# Mutational analysis of an antibody Fv against a Streptomyces helix-turn-helix protein

The target is a helix-turn-helix protein from Streptomyces: MPDTPELWTRDEVADYLGIAPGSVRKQMSRWGIHRHDTIRHPDSGRALARYPVDQIRERQAARPGSGARTDLA

The starting Fv, numbered sequentially along each chain, is: VH: EVQLVQSGAEVKKPGASVKVSCKASGYNITDSSMHWVRQAPGQGLEWIGGILDYSRSTYYRRKFQGRVTMTADTSTSTVYMELSSLRSEDTAVYYCAREDSDSSPDGLSLKYWGQGTLVTVSS VL: DVQVTQSPSSLSASVGDRVTITCRSSQSLLSDDGKNLLSWYLHKPGKAPQLLIYDASNRESGVPDRFSGSGSGTDFTLTISSLQPEDFATYYCLQLRQLPLTFGQGTKVEIK

Here is the predicted structure of the unmutated complex.
Amino acid sequence: MPDTPELWTRDEVADYLGIAPGSVRKQMSRWGIHRHDTIRHPDSGRALARYPVDQIRERQAARPGSGARTDLA
Amino acid sequence: EVQLVQSGAEVKKPGASVKVSCKASGYNITDSSMHWVRQAPGQGLEWIGGILDYSRSTYYRRKFQGRVTMTADTSTSTVYMELSSLRSEDTAVYYCAREDSDSSPDGLSLKYWGQGTLVTVSS
Amino acid sequence: DVQVTQSPSSLSASVGDRVTITCRSSQSLLSDDGKNLLSWYLHKPGKAPQLLIYDASNRESGVPDRFSGSGSGTDFTLTISSLQPEDFATYYCLQLRQLPLTFGQGTKVEIK
Repeated sequence: MPDTPELWTRDEVADYLGIAPGSVRKQMSRWGIHRHDTIRHPDSGRALARYPVDQIRERQAARPGSGARTDLA
Repeated sequence: EVQLVQSGAEVKKPGASVKVSCKASGYNITDSSMHWVRQAPGQGLEWIGGILDYSRSTYYRRKFQGRVTMTADTSTSTVYMELSSLRSEDTAVYYCAREDSDSSPDGLSLKYWGQGTLVTVSS
Repeated sequence: DVQVTQSPSSLSASVGDRVTITCRSSQSLLSDDGKNLLSWYLHKPGKAPQLLIYDASNRESGVPDRFSGSGSGTDFTLTISSLQPEDFATYYCLQLRQLPLTFGQGTKVEIK
């Protein structure tokens, strides 16, 4: 069956954007990026929201200076 | 429509094992976590453990660790709970319950429940 | 582990009464996306538990509007605004923020 979209947890989003994990929800809200689903952490069983990677990458690439390295590569 | 149908009542002696089945229809069992909850006579609801949808990892409440095994058979859409070394205090109604984890806008709940399976442990 | 304590353990009430049940958690039940991962269930002997409220305050489809949930963080309340004959049952809260899932000990609502 077709694609589960690529998804990131809050901590993975934070890592990618270089921001604090506690800032992720605000940043997703600023970008209009909604939670895709909620999963359980495989070790702790804690509920974790996940966000769509393609939308995050699109917004990050639109920031000043962020796309320059991707284009040169 | 989601339905969970459990195997029938069981009578066991102390020291035996019991394996309760929970057959799911109306969804793919790999899409949601399945939990097991019991109620002994005169007691409240007690979570036993669960099997996660995406990793098939199992989590058991500490008091059941070493006596409980939860497995899934995707070809038959059935989840199993096996409890070994039974004691009289394991007499209870055992329920399977599906954790709603699809893209519900509002979070997690145990919305769908099996009808319950009475397990009686007596000498 | 997260512990969840209900109050009261039992109560007697008449049809038409307003009933309030509280649930307190040893840790915040806010998820990383800001939802309170607490749900309320009704349970009658011989039947499976029935979901009433999810995310602390959202009424499940088909649940009468006399049931409402409120609270945030660690303190939560289920309210039945006008008790009906079918509401005599045991009520449970459940935290779903992390495993192990933990139920409150239950509140038995009995006819006066």

All structures and outcomes described here are computed predictions, and none has been measured.

## 1. VH S101M and VL L96H

VH Ser101, in CDR-H3, only grazes target Asp37 and Thr38, while VL Leu96, in CDR-L3, hydrogen-bonds through its backbone to target Arg40. The double variant ranks lower than the starting design, which remains the baseline. It cannot be placed reliably on the target, so contacts do not explain the result, and neither mutation can be singled out.

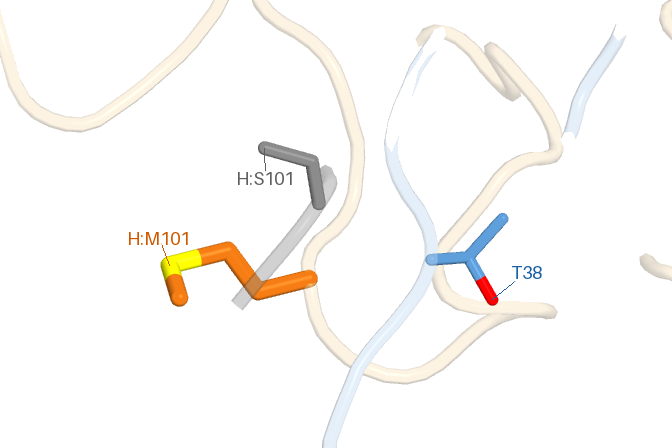
VH S101M near target Thr38, with the old side chain in gray, the new one in orange and the target in blue. Only one of the repeated predictions is pictured each time, with dashes for its possible hydrogen bonds; a bond that most other predictions lack is treated as absent in the text.

## 2. VH Y59N and VH E99Y

In CDR-H2, VH Tyr59 lies against the target loop from Pro42 to Gly45 and hydrogen-bonds to the backbone of target His41, Pro42, Asp43 and Gly45. In CDR-H3, VH Glu99 forms a salt bridge with target Arg40. The variant comes out far behind in the prediction, with no dependable binding geometry. Removing the charge partner of Arg40 is a plausible cause, although the two mutations are not separated.

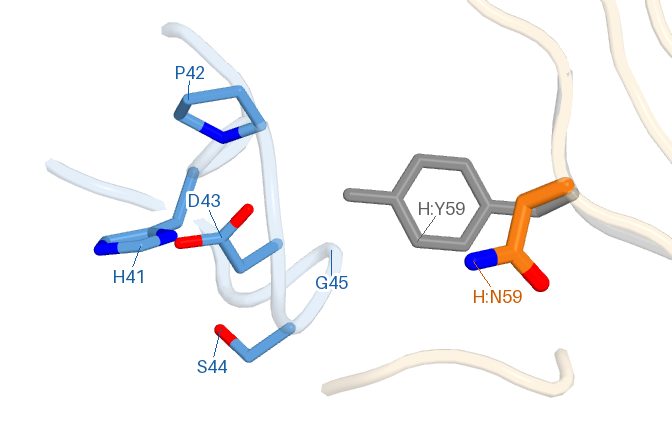
VH Y59N beside target His41 through Gly45.

## 3. VH Y59F and VL D32I

The first mutation removes the hydroxyl of VH Tyr59 at the same target loop. The second replaces VL Asp32, a CDR-L1 residue that touches target Arg10 and hydrogen-bonds to the backbone of target Ala49. This pair ranks worse than the baseline, and its pose is uncertain. Neither new side chain can hydrogen-bond, which may matter at either site.

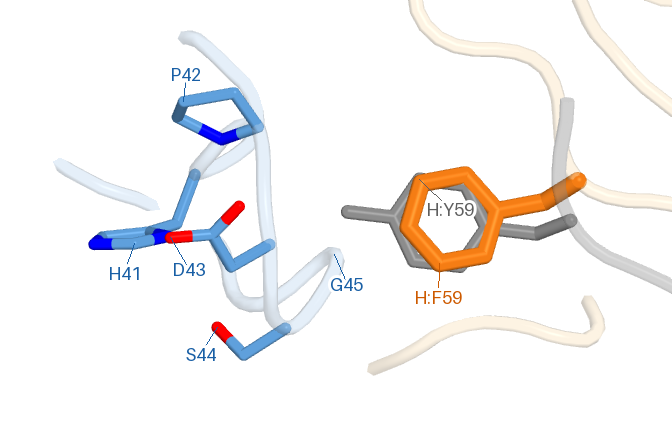
VH Y59F beside target His41 through Gly45.

## 4. VH D102G

VH Asp102 sits in CDR-H3 and has no consistent contact with the target. With glycine here, the Fv is expected to be a much stronger binder, and it becomes the baseline.

The Gly102 backbone hydrogen-bonds to target Arg35, and neighboring VH Ser101 gains a backbone-to-backbone bond with target Thr38. VH Leu52 also reaches target Pro42, while VH Tyr59 loses its bond to target His41. Glycine takes little room and allows backbone angles that other residues disfavor, which probably lets CDR-H3 settle against the target strand.

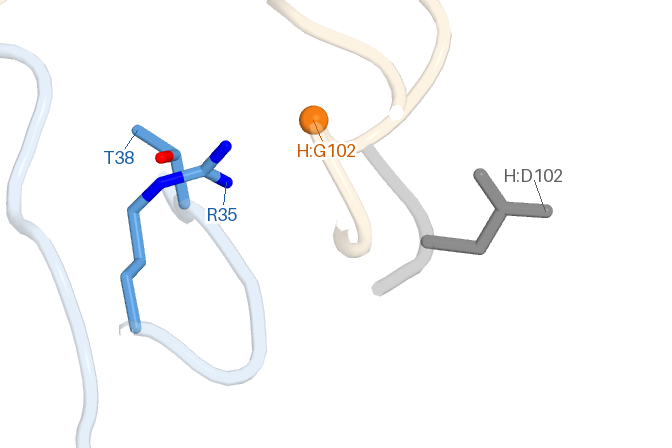
VH D102G with target Arg35 and Thr38.

## 5. VH S101Y

VH Ser101, now paired with the backbone of target Thr38, is replaced by a bulky aromatic residue. The variant ranks lower and is set aside. Tyr101 rests against Thr38 without the backbone bond. Despite gains near target Gly45 and Arg46, VH Leu108 loses contact with Thr38, as does VH Leu52 with target Pro42. The ring likely crowds a closely fitting loop.

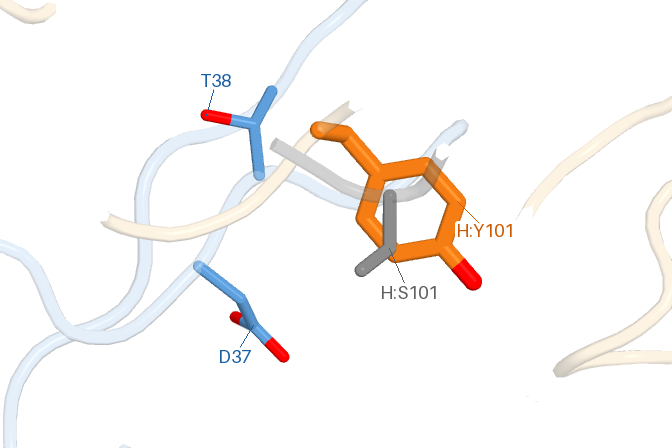
VH S101Y with target Asp37 and Thr38.

## 6. VH Y59L and VL R97V

In the baseline, VH Tyr59 hydrogen-bonds to the target backbone from Pro42 to Gly45. VL Arg97, in CDR-L3, pairs its backbone with that of target Ala47 and lies close to target Arg46. The variant comes out ahead in the prediction, and both mutations are carried forward.

Leu59 touches target Ser44, and VH Ser57 gains contact with Pro42. Val97 keeps the Ala47 bond without placing a positive charge beside Arg46. Relief of that repulsion may outweigh the lost tyrosine bonds, but the contribution of each mutation is unresolved.

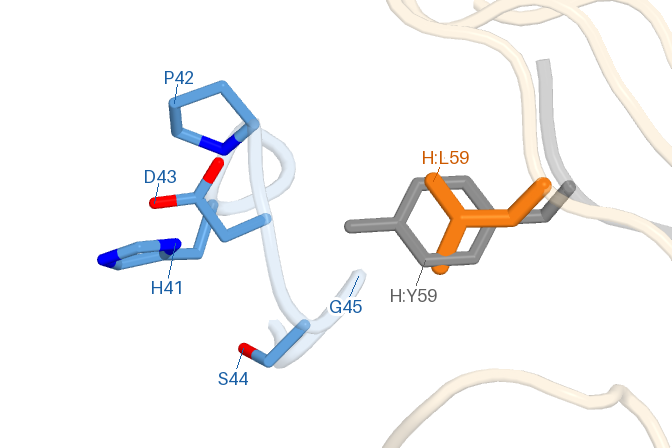
VH Y59L beside target His41 through Gly45.

## 7. VH D106R

This mutation reverses the charge of VH Asp106, a CDR-H3 residue whose backbone hydrogen-bonds to target Arg35. It ranks higher and joins the baseline. Arg106 retains that bond, and new contacts appear elsewhere: VH Tyr54 with target Arg50, VH Leu59 with target Asp43, and the VH Gly102 backbone with target Thr38. The arginine side chain has no evident partner, so the benefit is probably indirect, perhaps through loop shape.

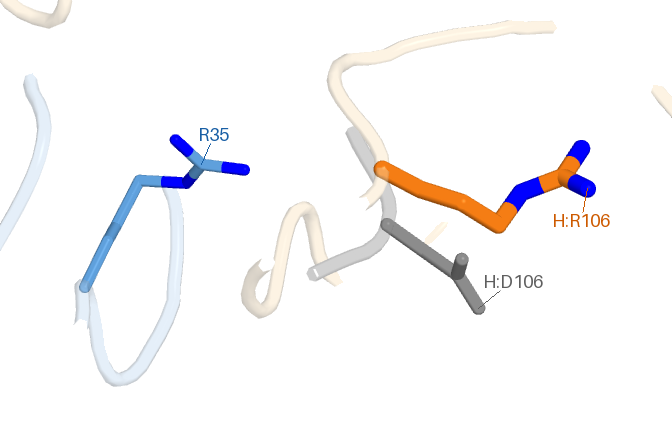
VH D106R with target Arg35.

## 8. VL D32S

VL Asp32, which touches target Arg10 and bonds to the backbone of target Ala49, becomes a shorter, neutral serine. The result is expected to be a much weaker binder than the baseline.

Ser32 still touches Arg10 but loses the Ala49 bond. VH suffers too: Tyr54 leaves target Arg50, and Gly102 and Ser103 lose their bonds to target Thr38 and His36, respectively. The carboxylate appears to anchor CDR-L1 in a basic part of the target, helping to position the whole Fv.

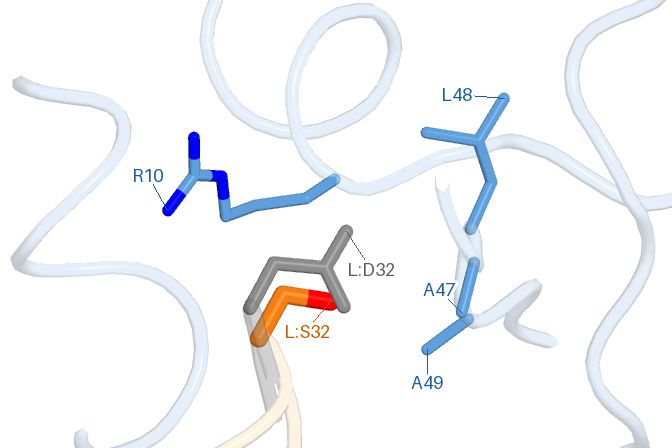
VL D32S with target Arg10, Ala47, Leu48 and Ala49.

## 9. VH Y54G

VH Tyr54, in CDR-H2, lies against target Ile39 and Arg50. Removing its side chain leaves the ranking about the same, and the baseline is kept. Gly54 makes no lasting contact, but VH Asp53 now touches Ile39 and hydrogen-bonds to the backbone of target Arg40, which may compensate for the missing ring.

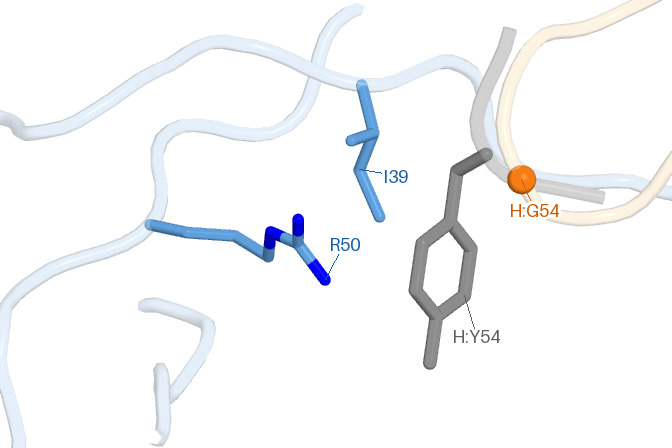
VH Y54G with target Ile39 and Arg50.

## 10. VH G102E and VL D32L

The VH Gly102 backbone bonds to target Arg35 and Thr38, while VL Asp32 engages target Arg10 and Ala49. Mutating both gives a variant that ranks far worse. Glu102 has no stable target contact, and Leu32 retains only Arg10. VH Ser101 and Ser103 also lose their bonds to the target strand. Disruption of both the CDR-H3 fit and the CDR-L1 anchor is likely, in unknown proportions.

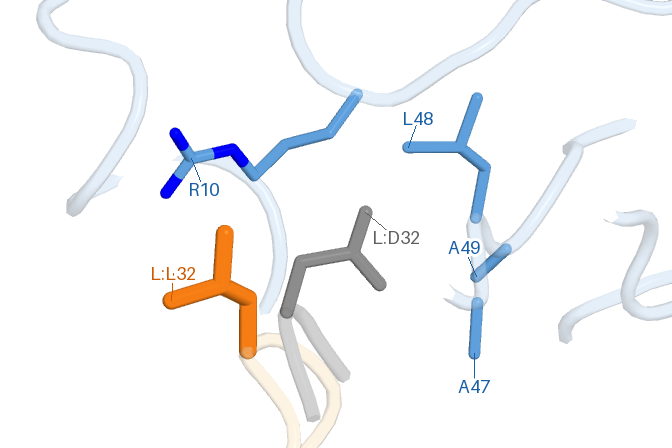
VL D32L with target Arg10, Ala47, Leu48 and Ala49.

## 11. VH Y54F and VH L108Q

VH Tyr54 contacts target Ile39 and Arg50, and VH Leu108, in CDR-H3, sits against target Thr38. This variant comes out far behind the baseline in the prediction.

Phe54 keeps only Ile39. Gln108 still touches Thr38, but VH Ser101 and Gly102 no longer bond to it. Because removing the whole Tyr54 side chain is tolerated, the loss of a nonpolar residue at 108 is the likelier cause, though it is not tested alone.

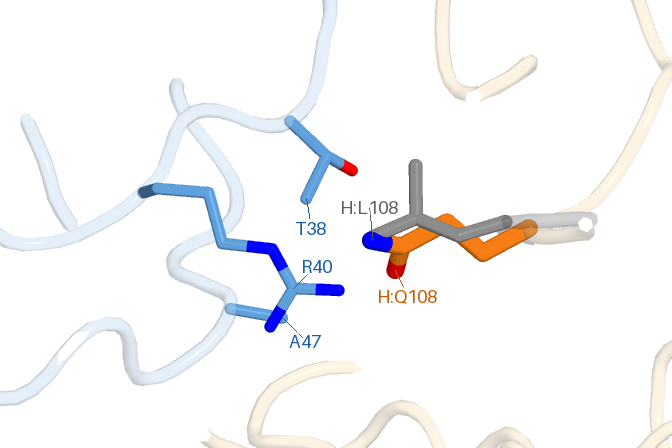
VH L108Q with target Thr38, Arg40 and Ala47.

## 12. VL Q98L

VL Gln98, in CDR-L3, lies along target Arg46 and hydrogen-bonds to it. The leucine variant ranks about level with the baseline and is not adopted. Leu98 keeps the packing without the bond, and VL Leu99 shifts its backbone pairing from target Gly45 to Ser44. The glutamine's hydrogen bond therefore seems dispensable.

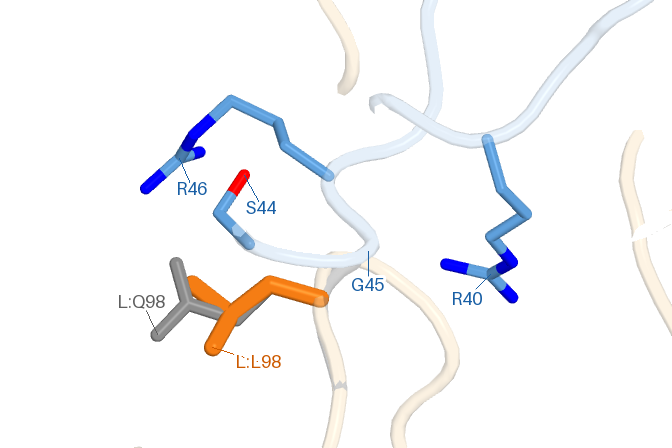
VL Q98L with target Arg40, Ser44, Gly45 and Arg46.

## 13. VH G102D

The starting aspartate returns in place of VH Gly102, whose backbone bonds to target Arg35 and Thr38. The reversion ranks far lower than the baseline. Asp102 only brushes Arg35, and although VH Pro105 gains a bond to that arginine, VH Ser101 and Ser103 lose theirs to the target strand. This supports the inference that an acidic side chain here prevents the close fit that glycine allows.

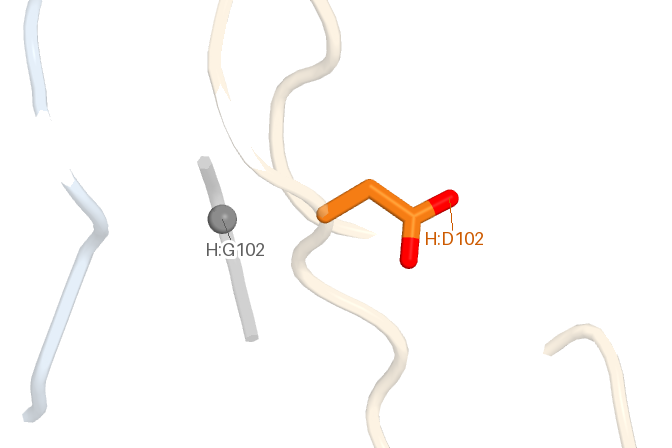
Close-up of VH G102D.

## 14. VH S104E

VH Ser104, in CDR-H3, rests against target Arg35 and pairs with its backbone. Glutamate comes out about even in the prediction, so the baseline stands. Glu104 preserves both interactions, adds a salt bridge with Arg35 and touches target His34. The cost of stripping water from the charged groups may offset these gains.

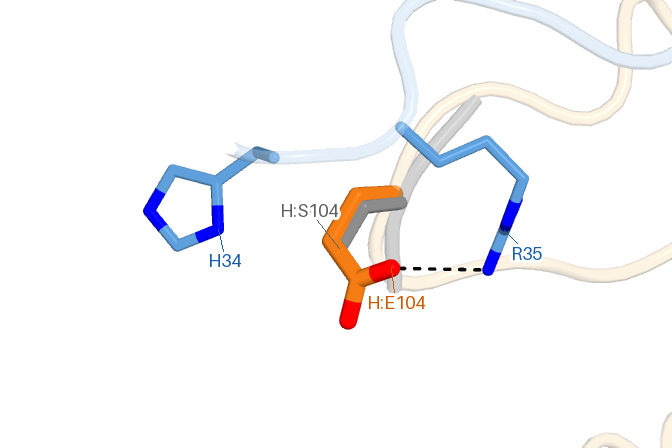
VH S104E with target His34 and Arg35.

## 15. VH S104D

A shorter acid replaces VH Ser104 at the same contact with target Arg35. The ranking is essentially unchanged, and serine is retained. Asp104 keeps the backbone pairing and hydrogen-bonds to target His34, while VH Leu59 loses contact with target Asp43. The backbone bond common to all three residues likely matters more than their side chains.

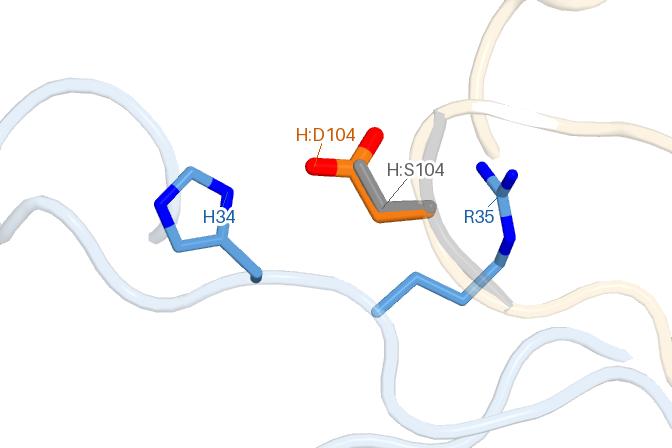
VH S104D with target His34 and Arg35.

## Final design and target preferences

The best design is variant 7, which carries VH Y59L, D102G and D106R together with VL R97V. It ranks far better than the starting Fv, and its interface is predicted with confidence.

Its sequence is: VH: EVQLVQSGAEVKKPGASVKVSCKASGYNITDSSMHWVRQAPGQGLEWIGGILDYSRSTLYRRKFQGRVTMTADTSTSTVYMELSSLRSEDTAVYYCAREDSGSSPRGLSLKYWGQGTLVTVSS VL: DVQVTQSPSSLSASVGDRVTITCRSSQSLLSDDGKNLLSWYLHKPGKAPQLLIYDASNRESGVPDRFSGSGSGTDFTLTISSLQPEDFATYYCLQLVQLPLTFGQGTKVEIK

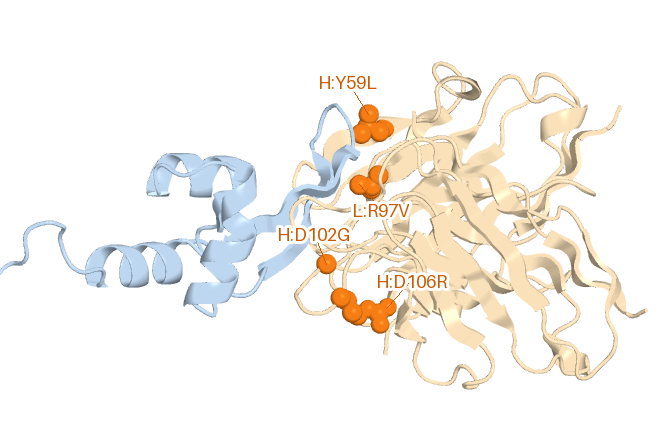
The final complex, with the target in pale blue, the Fv in pale orange and the side chains that differ from the start as orange spheres.

The predictions favor a binder that follows the target backbone closely. CDR-H3 hydrogen-bonds along target Arg35 to Thr38 and fares best with glycine at VH 102 and a small serine at VH 101, probably supported by nonpolar VH Leu108. Arginine is preferred to aspartate at VH 106. CDR-L3 pairs with the backbone of target Gly45 and Ala47, and neutral VL Val97 is favored in combination with VH Leu59.

Acidic side chains suit particular sites on this arginine-rich surface. The clearest is VL Asp32, beside target Arg10 and Ala49. VH Glu99 and VL Asp33 form salt bridges with target Arg40 and Arg35, respectively, although neither is tested alone. VH 54, VH 104 and VL 98 tolerate the single mutations tried.

The predictions argue against acids at VH 102, bulk at VH 101 and loss of the VL 32 carboxylate. More tentatively, they disfavor replacing VH Glu99, making VH 108 polar or placing a positive charge beside target Arg46.